User: The site on this copper amine oxidase-like N-terminal domain-containing protein from Armatimonadota mixes acidic side chains, hydrophobic patches and exposed backbone. How can a nanobody cover the greasy parts while satisfying the polar groups it buries?

Target: MPYNIQGQDVQLGSEPFLHGNNKHYVPLRDMVDALGGTVAFDNESKSATATIGQWTASIQMGNENVVVSGTPVTLSAPPFVEDGQMFVPFDFFHDAFGYSVSLAGDTVNVSNPNAA

Starting nanobody: DVQLVESGGGLVQPGGSLRLSCAASGFTFSLYSMGWFRQAPGKEREFIGAIRREGGGTFYAVSVKGRFTISRDNSKNTLYLQMNSLRPEDTAVYYCAAGSYYGLLTLSNVDYWGQGTLVTVSS

Co-folded model of the target and the binder:
């Protein structure tokens, strides 16, 4: 069960995986879709804009410094792009959007803040 | 009044296929995320799959990945579930569900439920 999102086990396009930098990564678009947001990805610049509710994150490959609705946020690891998909550290959704995020074995859990 | 009416359930042999339909009325279908859930006797209702509004992505439970396909036809206000390679453990009442949240449809954010259609997979 690679993902539990808002209390529900679900399959996404890529399972969480451990990168050589010792950080687990998840697919940005699939996760944002499940959380009700949208992603605009620019393959030429290797950058993405992820929007969930009123919050917008500007994300670039190799740059752990992101801007969330005007506020700078430093990620635990830089995003990377592979085969036209952006991958972010699993805790990106906590750091950028304030979700409760945890890792249990190989399962990434994401839920609303203060939600069980 | 909102109604979700499932049809297409029945008895099928293991390895067989079945297509469920859910006819929706009483709300603007294209503005709702739709999904299928199932409940076997003595078990809790479980998520099977969901499809976002506005042609967004689909989501599936791990147990049905690669065997089931969810689709919708907004012009007919109808949700579909194509079930292939059916197994005895797929035996359950299948429920159509609708919610106005446009992310992943979950048990906790369903607004409307259908009455269900029985699928029996038996050798």
């Amino acid at each position: 069960m690679p993902y539990n999102i808002q209390g529900q086990d679900v399959q996404l396009g890529s399972e969480p995986f451990l990168h050589g930098n010792n950080k687990h990564y998840v697919p940005l678009r699939d996760m944002v879709d499940a959380l009700g947001g949208t992603v605009a990805f620019d393959n030429e610049s290797k950058s993405a804009t992820a929007t969930i509710g009123q919050w917008t994150a500007s994300i670039q490959m190799g740059n752990e410094n992101v801007v969330v609705s005007g506020t700078p946020v430093t990620l635990s690891a830089p995003p990377f792009v592979e085969d036209g998909q952006m991958f972010v550290p699993f805790d990106f959704f906590h750091d950028a959007f304030g979700y409760s995020v945890s890792l249990a074995g190989d399962t990434v859990n994401v839920s609303n803040p203060n939600a069980a | 009044d909102v109604q979700l009416v499932e049809s297409g359930g029945g008895l099928v042999q293991p390895g067989g296929s079945l297509r469920l339909s859910c006819a929706a009325s009483g709300f603007t279908f294209s503005l709702y995320s739709m999904g299928w859930f199932r409940q076997a006797p003595g078990k809790e209702r479980e998520f099977i799959g969901a499809i976002r509004r506005e042609g967004g992505g689909t989501f599936y439970a791990v147990s049905v990945k690669g065997r089931f396909t969810i689709s919708r036809d907004n012009s007919k206000n109808t949700l579909y579930l194509q079930m292939n390679s059916l197994r005895p453990e797929d035996t359950a009442v299948y429920y159509c569900a609708a919610g106005s949240y446009y992310g992943l449809l979950t048990l906790s954010n369903v607004d409307y439920w259908g009455q269900g259609t029985l699928v029996t997979v038996s050798s």

Advisor: It starts with CDR2 against the target's helical Asp33 and Ala34, CDR3 reaching from Gly36 to the strand carrying Ile5 and Gln8, and framework residues around Gln11. Numbering is sequential along each chain, without an antibody scheme. All structures and outcomes here are computed predictions, and real binding may differ.

User: The first round gives the binder phenylalanine in place of Tyr101, histidine in place of Tyr102 and valine in place of Thr106. The originals respectively hydrogen-bond to target Leu35's backbone, touch Gly36 and touch Gln8. True or false: this variant would outperform the start.

Advisor: True, it is predicted to, and it becomes the parent. Phe101 lies against target Leu35 and Gly36, while His102 and Val106 keep their predecessors' partners. Nonpolar packing may suit position 101, but no single mutation can take the credit.

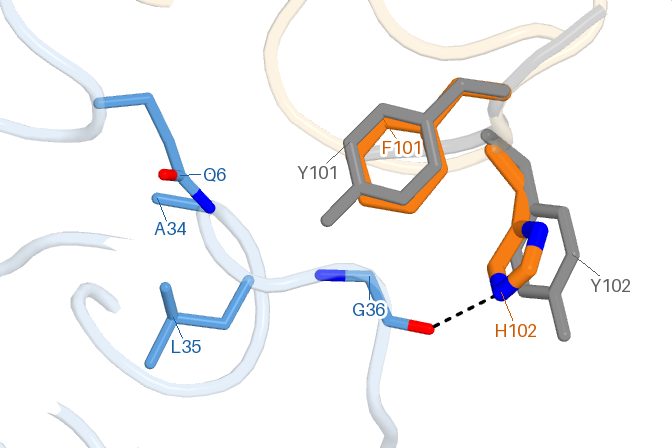
Phenylalanine in place of Tyr101 and histidine in place of Tyr102 near target Leu35 and Gly36, with old side chains gray, new ones orange and target residues blue. Dashes in these pictures mark polar contacts in a single prediction; the text counts only contacts that most of the models share.

User: Take tyrosine in place of Arg52, asparagine in place of Gly103 and glutamine in place of Leu107. Arg52 bonds to target Asp33 and Gly37, Gly103 grazes Asp33, Ala34 and Gly36, and Leu107's backbone hydrogen-bonds to Gln8. Tell me plainly whether this helps or harms.

Advisor: It harms predicted binding badly. No reliable pose emerges, so a lost salt bridge and crowding at binder position 103 are only suspects.

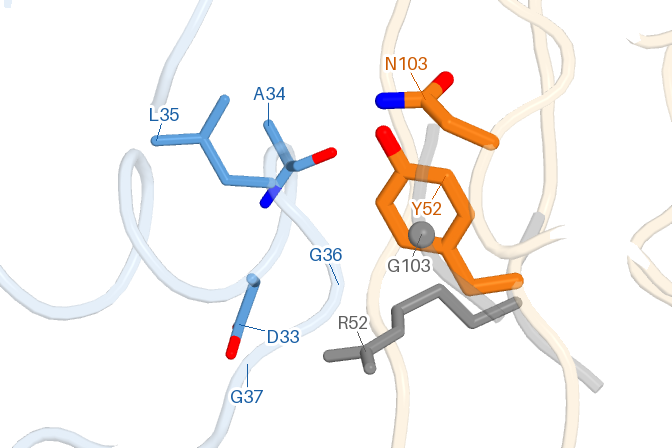
Tyrosine in place of Arg52 and asparagine in place of Gly103, overlaid on the parent's pose near target Asp33 and Gly36.

User: Consider phenylalanine in place of Arg52, alanine in place of Gly103 and asparagine in place of Leu105, whose backbone bonds to target Gln8. Is this a stronger binder?

Advisor: No, it is predicted to be far weaker, with no dependable placement. Phenylalanine cannot pair with target Asp33's charge, though either other mutation could also hurt.

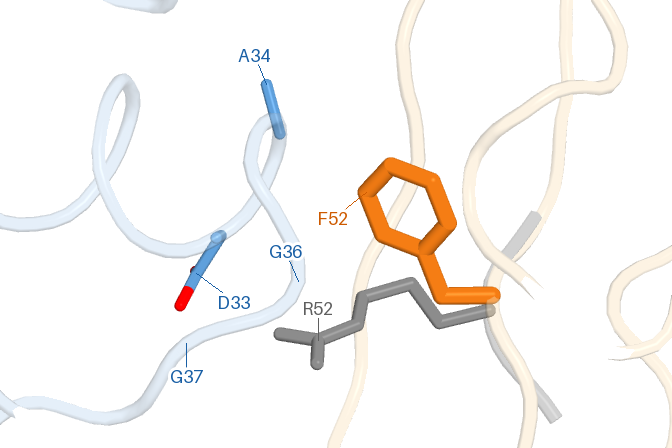
Phenylalanine in place of Arg52, overlaid on the parent's pose near target Asp33 and Gly37.

User: Binder Phe59 covers target Val10, Leu12, Asp33 and Ala34, while binder Phe101 and His102 meet Gly36. Would tryptophan in place of Phe59, serine in place of Phe101 and arginine in place of His102 strengthen the grip?

Advisor: No, the modelled grip weakens sharply, and the pose is uncertain. Tryptophan may be too bulky, and serine offers little packing surface, but their effects are entangled with arginine's.

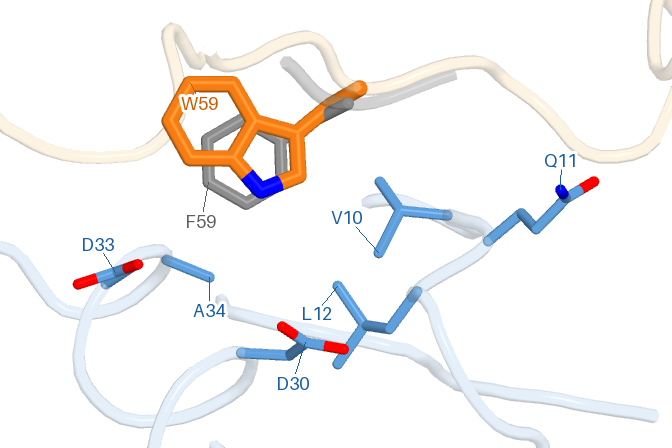
Tryptophan in place of Phe59, beside target Val10, Leu12 and Ala34.

User: True or false: serine in place of His102, which rests on target Gly36, would outperform the parent.

Advisor: True, by prediction, and this is the new parent. Ser102 hydrogen-bonds to the backbone of target Gly36. Glycine leaves its backbone accessible, which probably suits a short hydroxyl side chain.

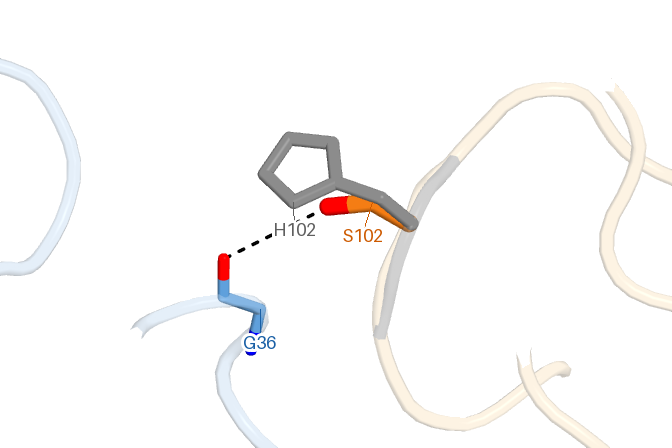
Serine in place of His102, beside target Gly36.

User: Does alanine in place of Ser102, the residue making that bond, help or harm?

Advisor: It harms computed binding greatly. Ala102 only brushes target Gly36, binder Leu105 and Leu107 lose their backbone bonds to Gln8, and binder Val106 leaves Gln6. Alanine offers neither serine's hydroxyl nor a ring's packing, which may unsettle the whole loop.

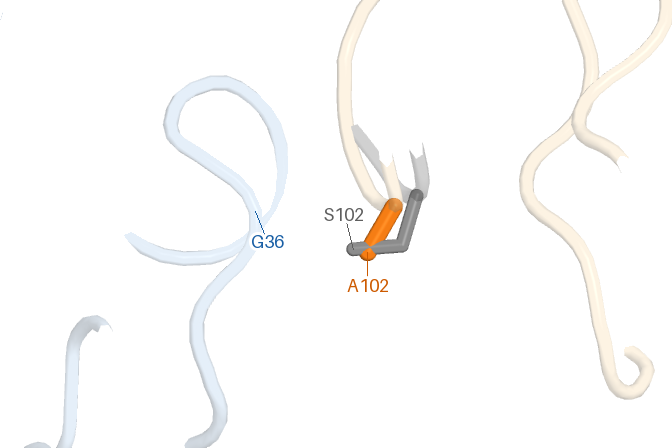
Alanine in place of Ser102, beside target Gly36.

User: Try tyrosine in place of both Arg52 and Phe59, which contact target Asp33, with glutamine in place of Leu104, which sits against target Ile5, Val10 and Ala34. Is that a stronger binder?

Advisor: No, it is expected to be much weaker, and its contacts cannot be assigned. Removing a charge pair while bringing polar groups onto a hydrophobic patch plausibly contributes.

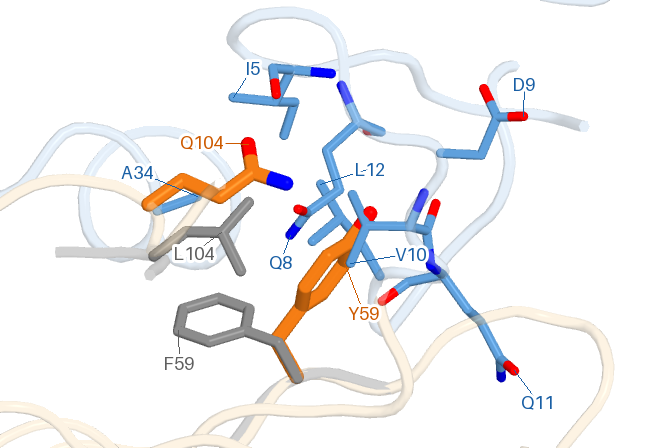
Glutamine in place of Leu104 and tyrosine in place of Phe59, overlaid on the parent's pose near target Ile5, Val10 and Ala34.

User: Binder Phe29 has no steady contact, Ser102 bonds to target Gly36, and Val106 touches target Gln6 and Gln8. Would serine in place of Phe29, tyrosine in place of Ser102 and leucine in place of Val106 strengthen binding?

Advisor: No, predicted binding falls steeply, leaving no trustworthy pose. The starting design accommodates Tyr102, so that mutation alone is an unconvincing explanation.

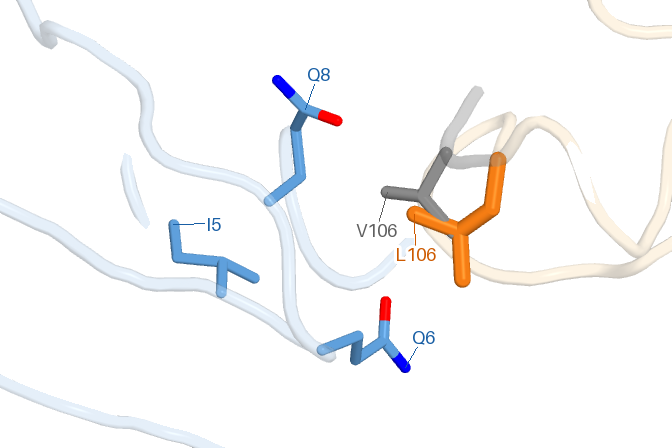
Leucine in place of Val106, beside target Gln6 and Gln8.

User: True or false: just alanine in place of Gly103, which skims target Asp33, Ala34 and Gly36, would outperform the parent.

Advisor: False, it is predicted to underperform severely, with no settled pose. Probably even a methyl group crowds the end of the target's helix, or the loop needs backbone angles that favor glycine.

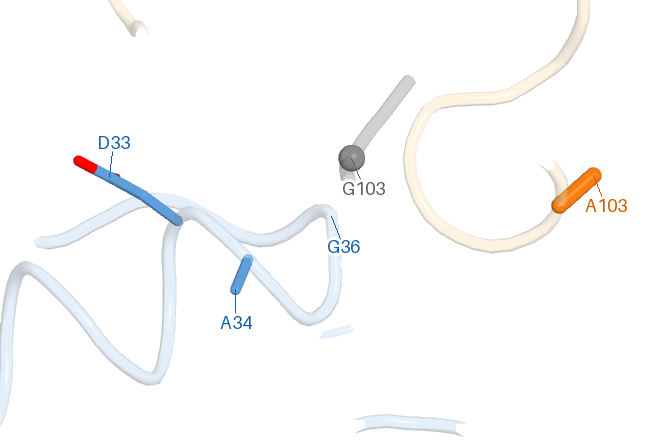
Alanine in place of Gly103, overlaid on the parent's pose near target Asp33, Ala34 and Gly36.

User: Binder Leu104 touches target Ile5, Val10 and Ala34, and bonds backbone to backbone with Ala34. Plainly, does threonine in place of Leu104 help or harm?

Advisor: It does great harm in the prediction, and the binder cannot be placed reliably. Shorter and more polar, threonine probably covers this hydrophobic patch poorly.

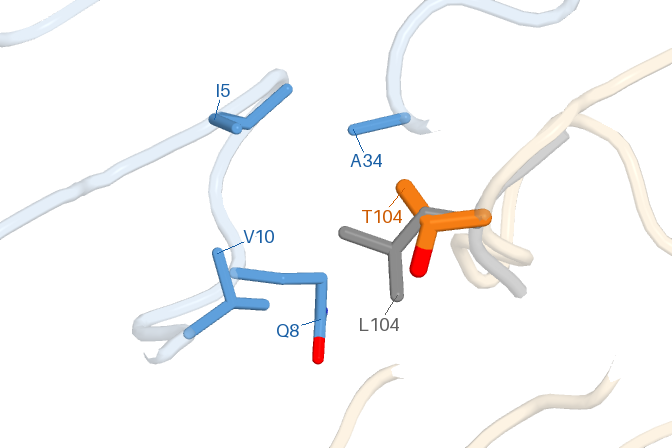
Threonine in place of Leu104, beside target Ile5, Val10 and Ala34.

User: Take glutamate in place of Phe101, tyrosine in place of Gly103 and lysine in place of Leu104, all lining the target from Asp33 to Gly36. Is this variant stronger?

Advisor: No, it is modelled as far weaker, without a credible pose. That fits the single mutations at 103 and 104, though glutamate's share is unknown.

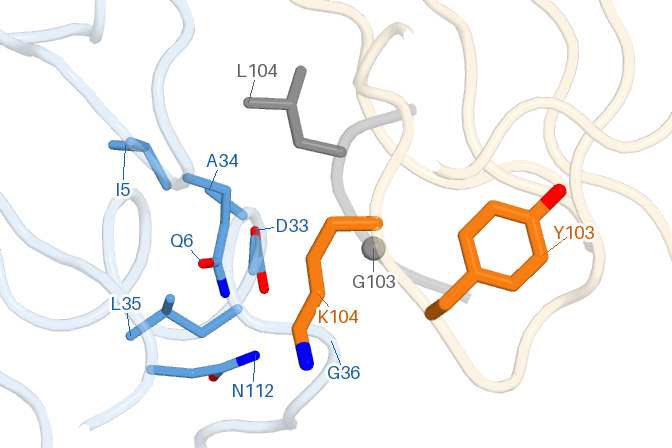
Lysine in place of Leu104 and tyrosine in place of Gly103, overlaid on the parent's pose near target Ile5, Ala34 and Gly36.

User: Along that same target stretch, would threonine in place of Phe59, tyrosine in place of Phe101 and arginine in place of Gly103 tighten the grip?

Advisor: No, the expected grip is much weaker and the contacts unresolved. Arginine seems unlikely to fit where alanine is rejected, and losing the Phe59 ring may add to the cost.

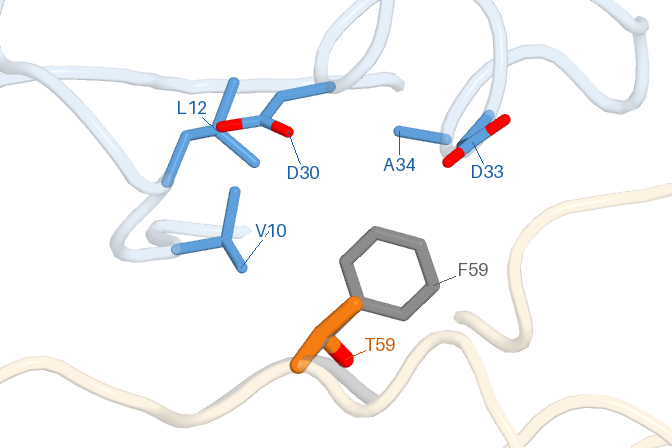
Threonine in place of Phe59, overlaid on the parent's pose near target Val10, Leu12 and Ala34.

User: Binder Gly57 has no lasting contact, while Val106 meets target Gln6 and Gln8. True or false: arginine in place of Gly57 with threonine in place of Val106 would outperform the parent.

Advisor: True, it is predicted to bind better and becomes the parent. Arg57 forms salt bridges with target Asp30 and Asp33, and Thr106 touches Gln8. The aspartates lie about a helical turn apart, within one arginine's reach. That likely explains the gain, although neither mutation is isolated.

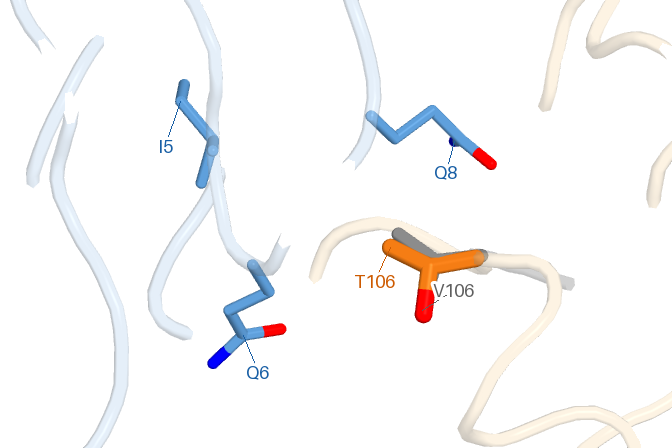
Threonine in place of Val106, beside target Gln6 and Gln8.

User: Binder Arg52 now pairs with target Asp33 and hydrogen-bonds to the Gly36 and Gly37 backbones. Does lysine in place of Arg52 help or harm?

Advisor: It harms predicted binding, though less than the earlier losses. Lys52 only grazes target Asp33 and Gly37. Charge alone seems insufficient, since arginine's flat guanidinium can bond across several partners at once.

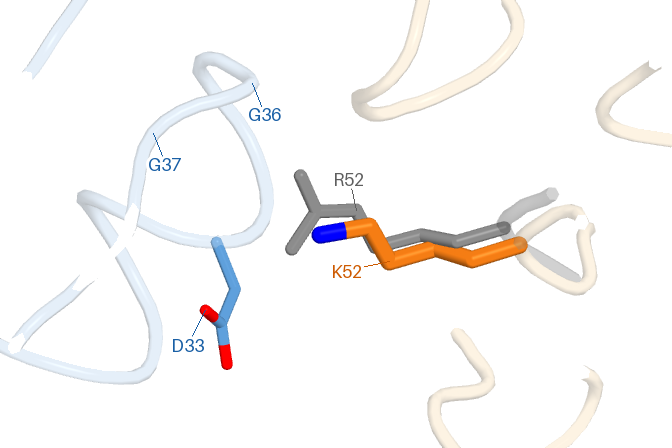
Lysine in place of Arg52, beside target Asp33, Gly36 and Gly37.

User: Consider proline in place of Ser102 and serine in place of Leu107, which bond to target Gly36 and Gln8 respectively. Is this a stronger binder?

Advisor: No, it is computed to be far weaker. Both bonds fade to glancing contacts and binder Phe101 leaves target Gly36, although binder Arg52 gains a bond to Asp33's backbone. Proline lacks the hydroxyl and may distort the loop, but serine could share the blame.

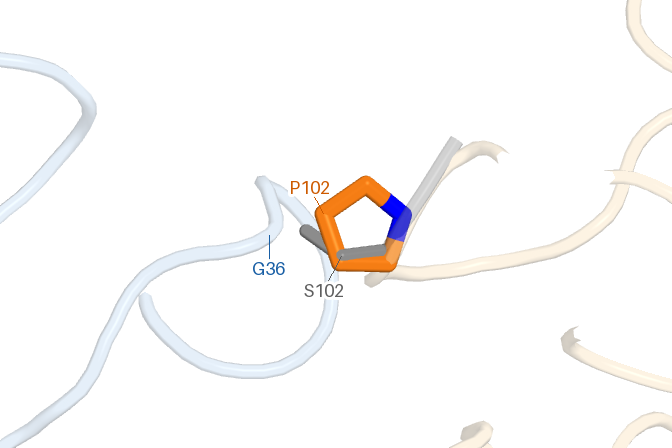
Proline in place of Ser102, beside target Gly36.

User: Binder Leu104 touches target Ile5 and Ala34, while Thr106 and Leu107 engage target Gln8. Would isoleucine in place of Leu104, leucine in place of Thr106 and valine in place of Leu107 strengthen the grip?

Advisor: No, the predicted grip weakens greatly. Ile104 adds target Gln8 and Val10, Leu106 adds Gln6, and the framework gains contacts with Asp9 and Gln11. However, binder Val107 disengages, Leu105 loses its bond to target Gln8, and Phe59 leaves target Val10. The extra packing apparently cannot repay those losses.

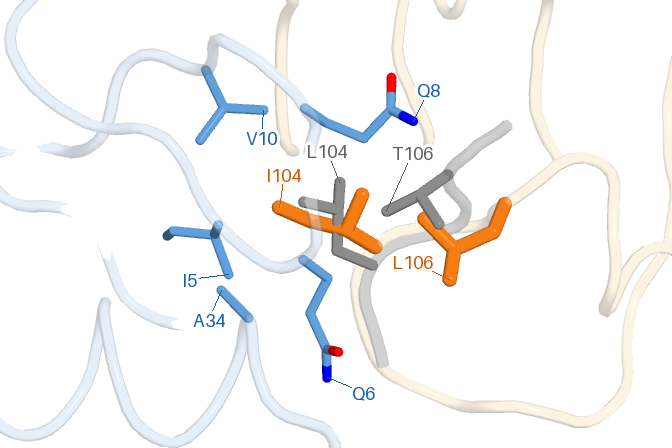
Isoleucine in place of Leu104 and leucine in place of Thr106, beside target Ile5, Gln8 and Ala34.

User: Which design ranks highest overall?

Advisor: The parent carrying Arg57, Phe101 and Ser102, with position 106 back to threonine. It is predicted to bind far better than the start, through a confidently modelled interface.

Its sequence: DVQLVESGGGLVQPGGSLRLSCAASGFTFSLYSMGWFRQAPGKEREFIGAIRREGGRTFYAVSVKGRFTISRDNSKNTLYLQMNSLRPEDTAVYYCAAGSFSGLLTLSNVDYWGQGTLVTVSS

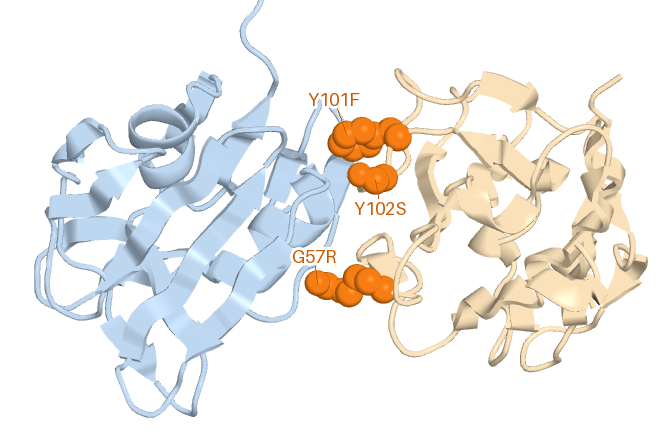
The whole final complex, with the target pale blue, the binder pale orange and side chains differing from the start as orange spheres.

User: What does this target want from a binder?

Advisor: The predictions favor arginine at binder position 52, and probably 57, facing the target's acidic helix. They favor hydrophobic cover beside target Ala34 from Leu104 and Phe59, and on Leu35 from Phe101, though the phenylalanines change only in combined mutations. Near target Gly36, they prefer serine's small hydroxyl at 102 and glycine at 103.

The best models also keep the backbones of binder Leu105 and Leu107 bonded to target Gln8, with threonine or valine at 106 and the framework against target Gln11. The predictions argue against lysine at 52, alanine at 102, a side chain at 103, polar residues at 104, and added packing that costs backbone hydrogen bonds.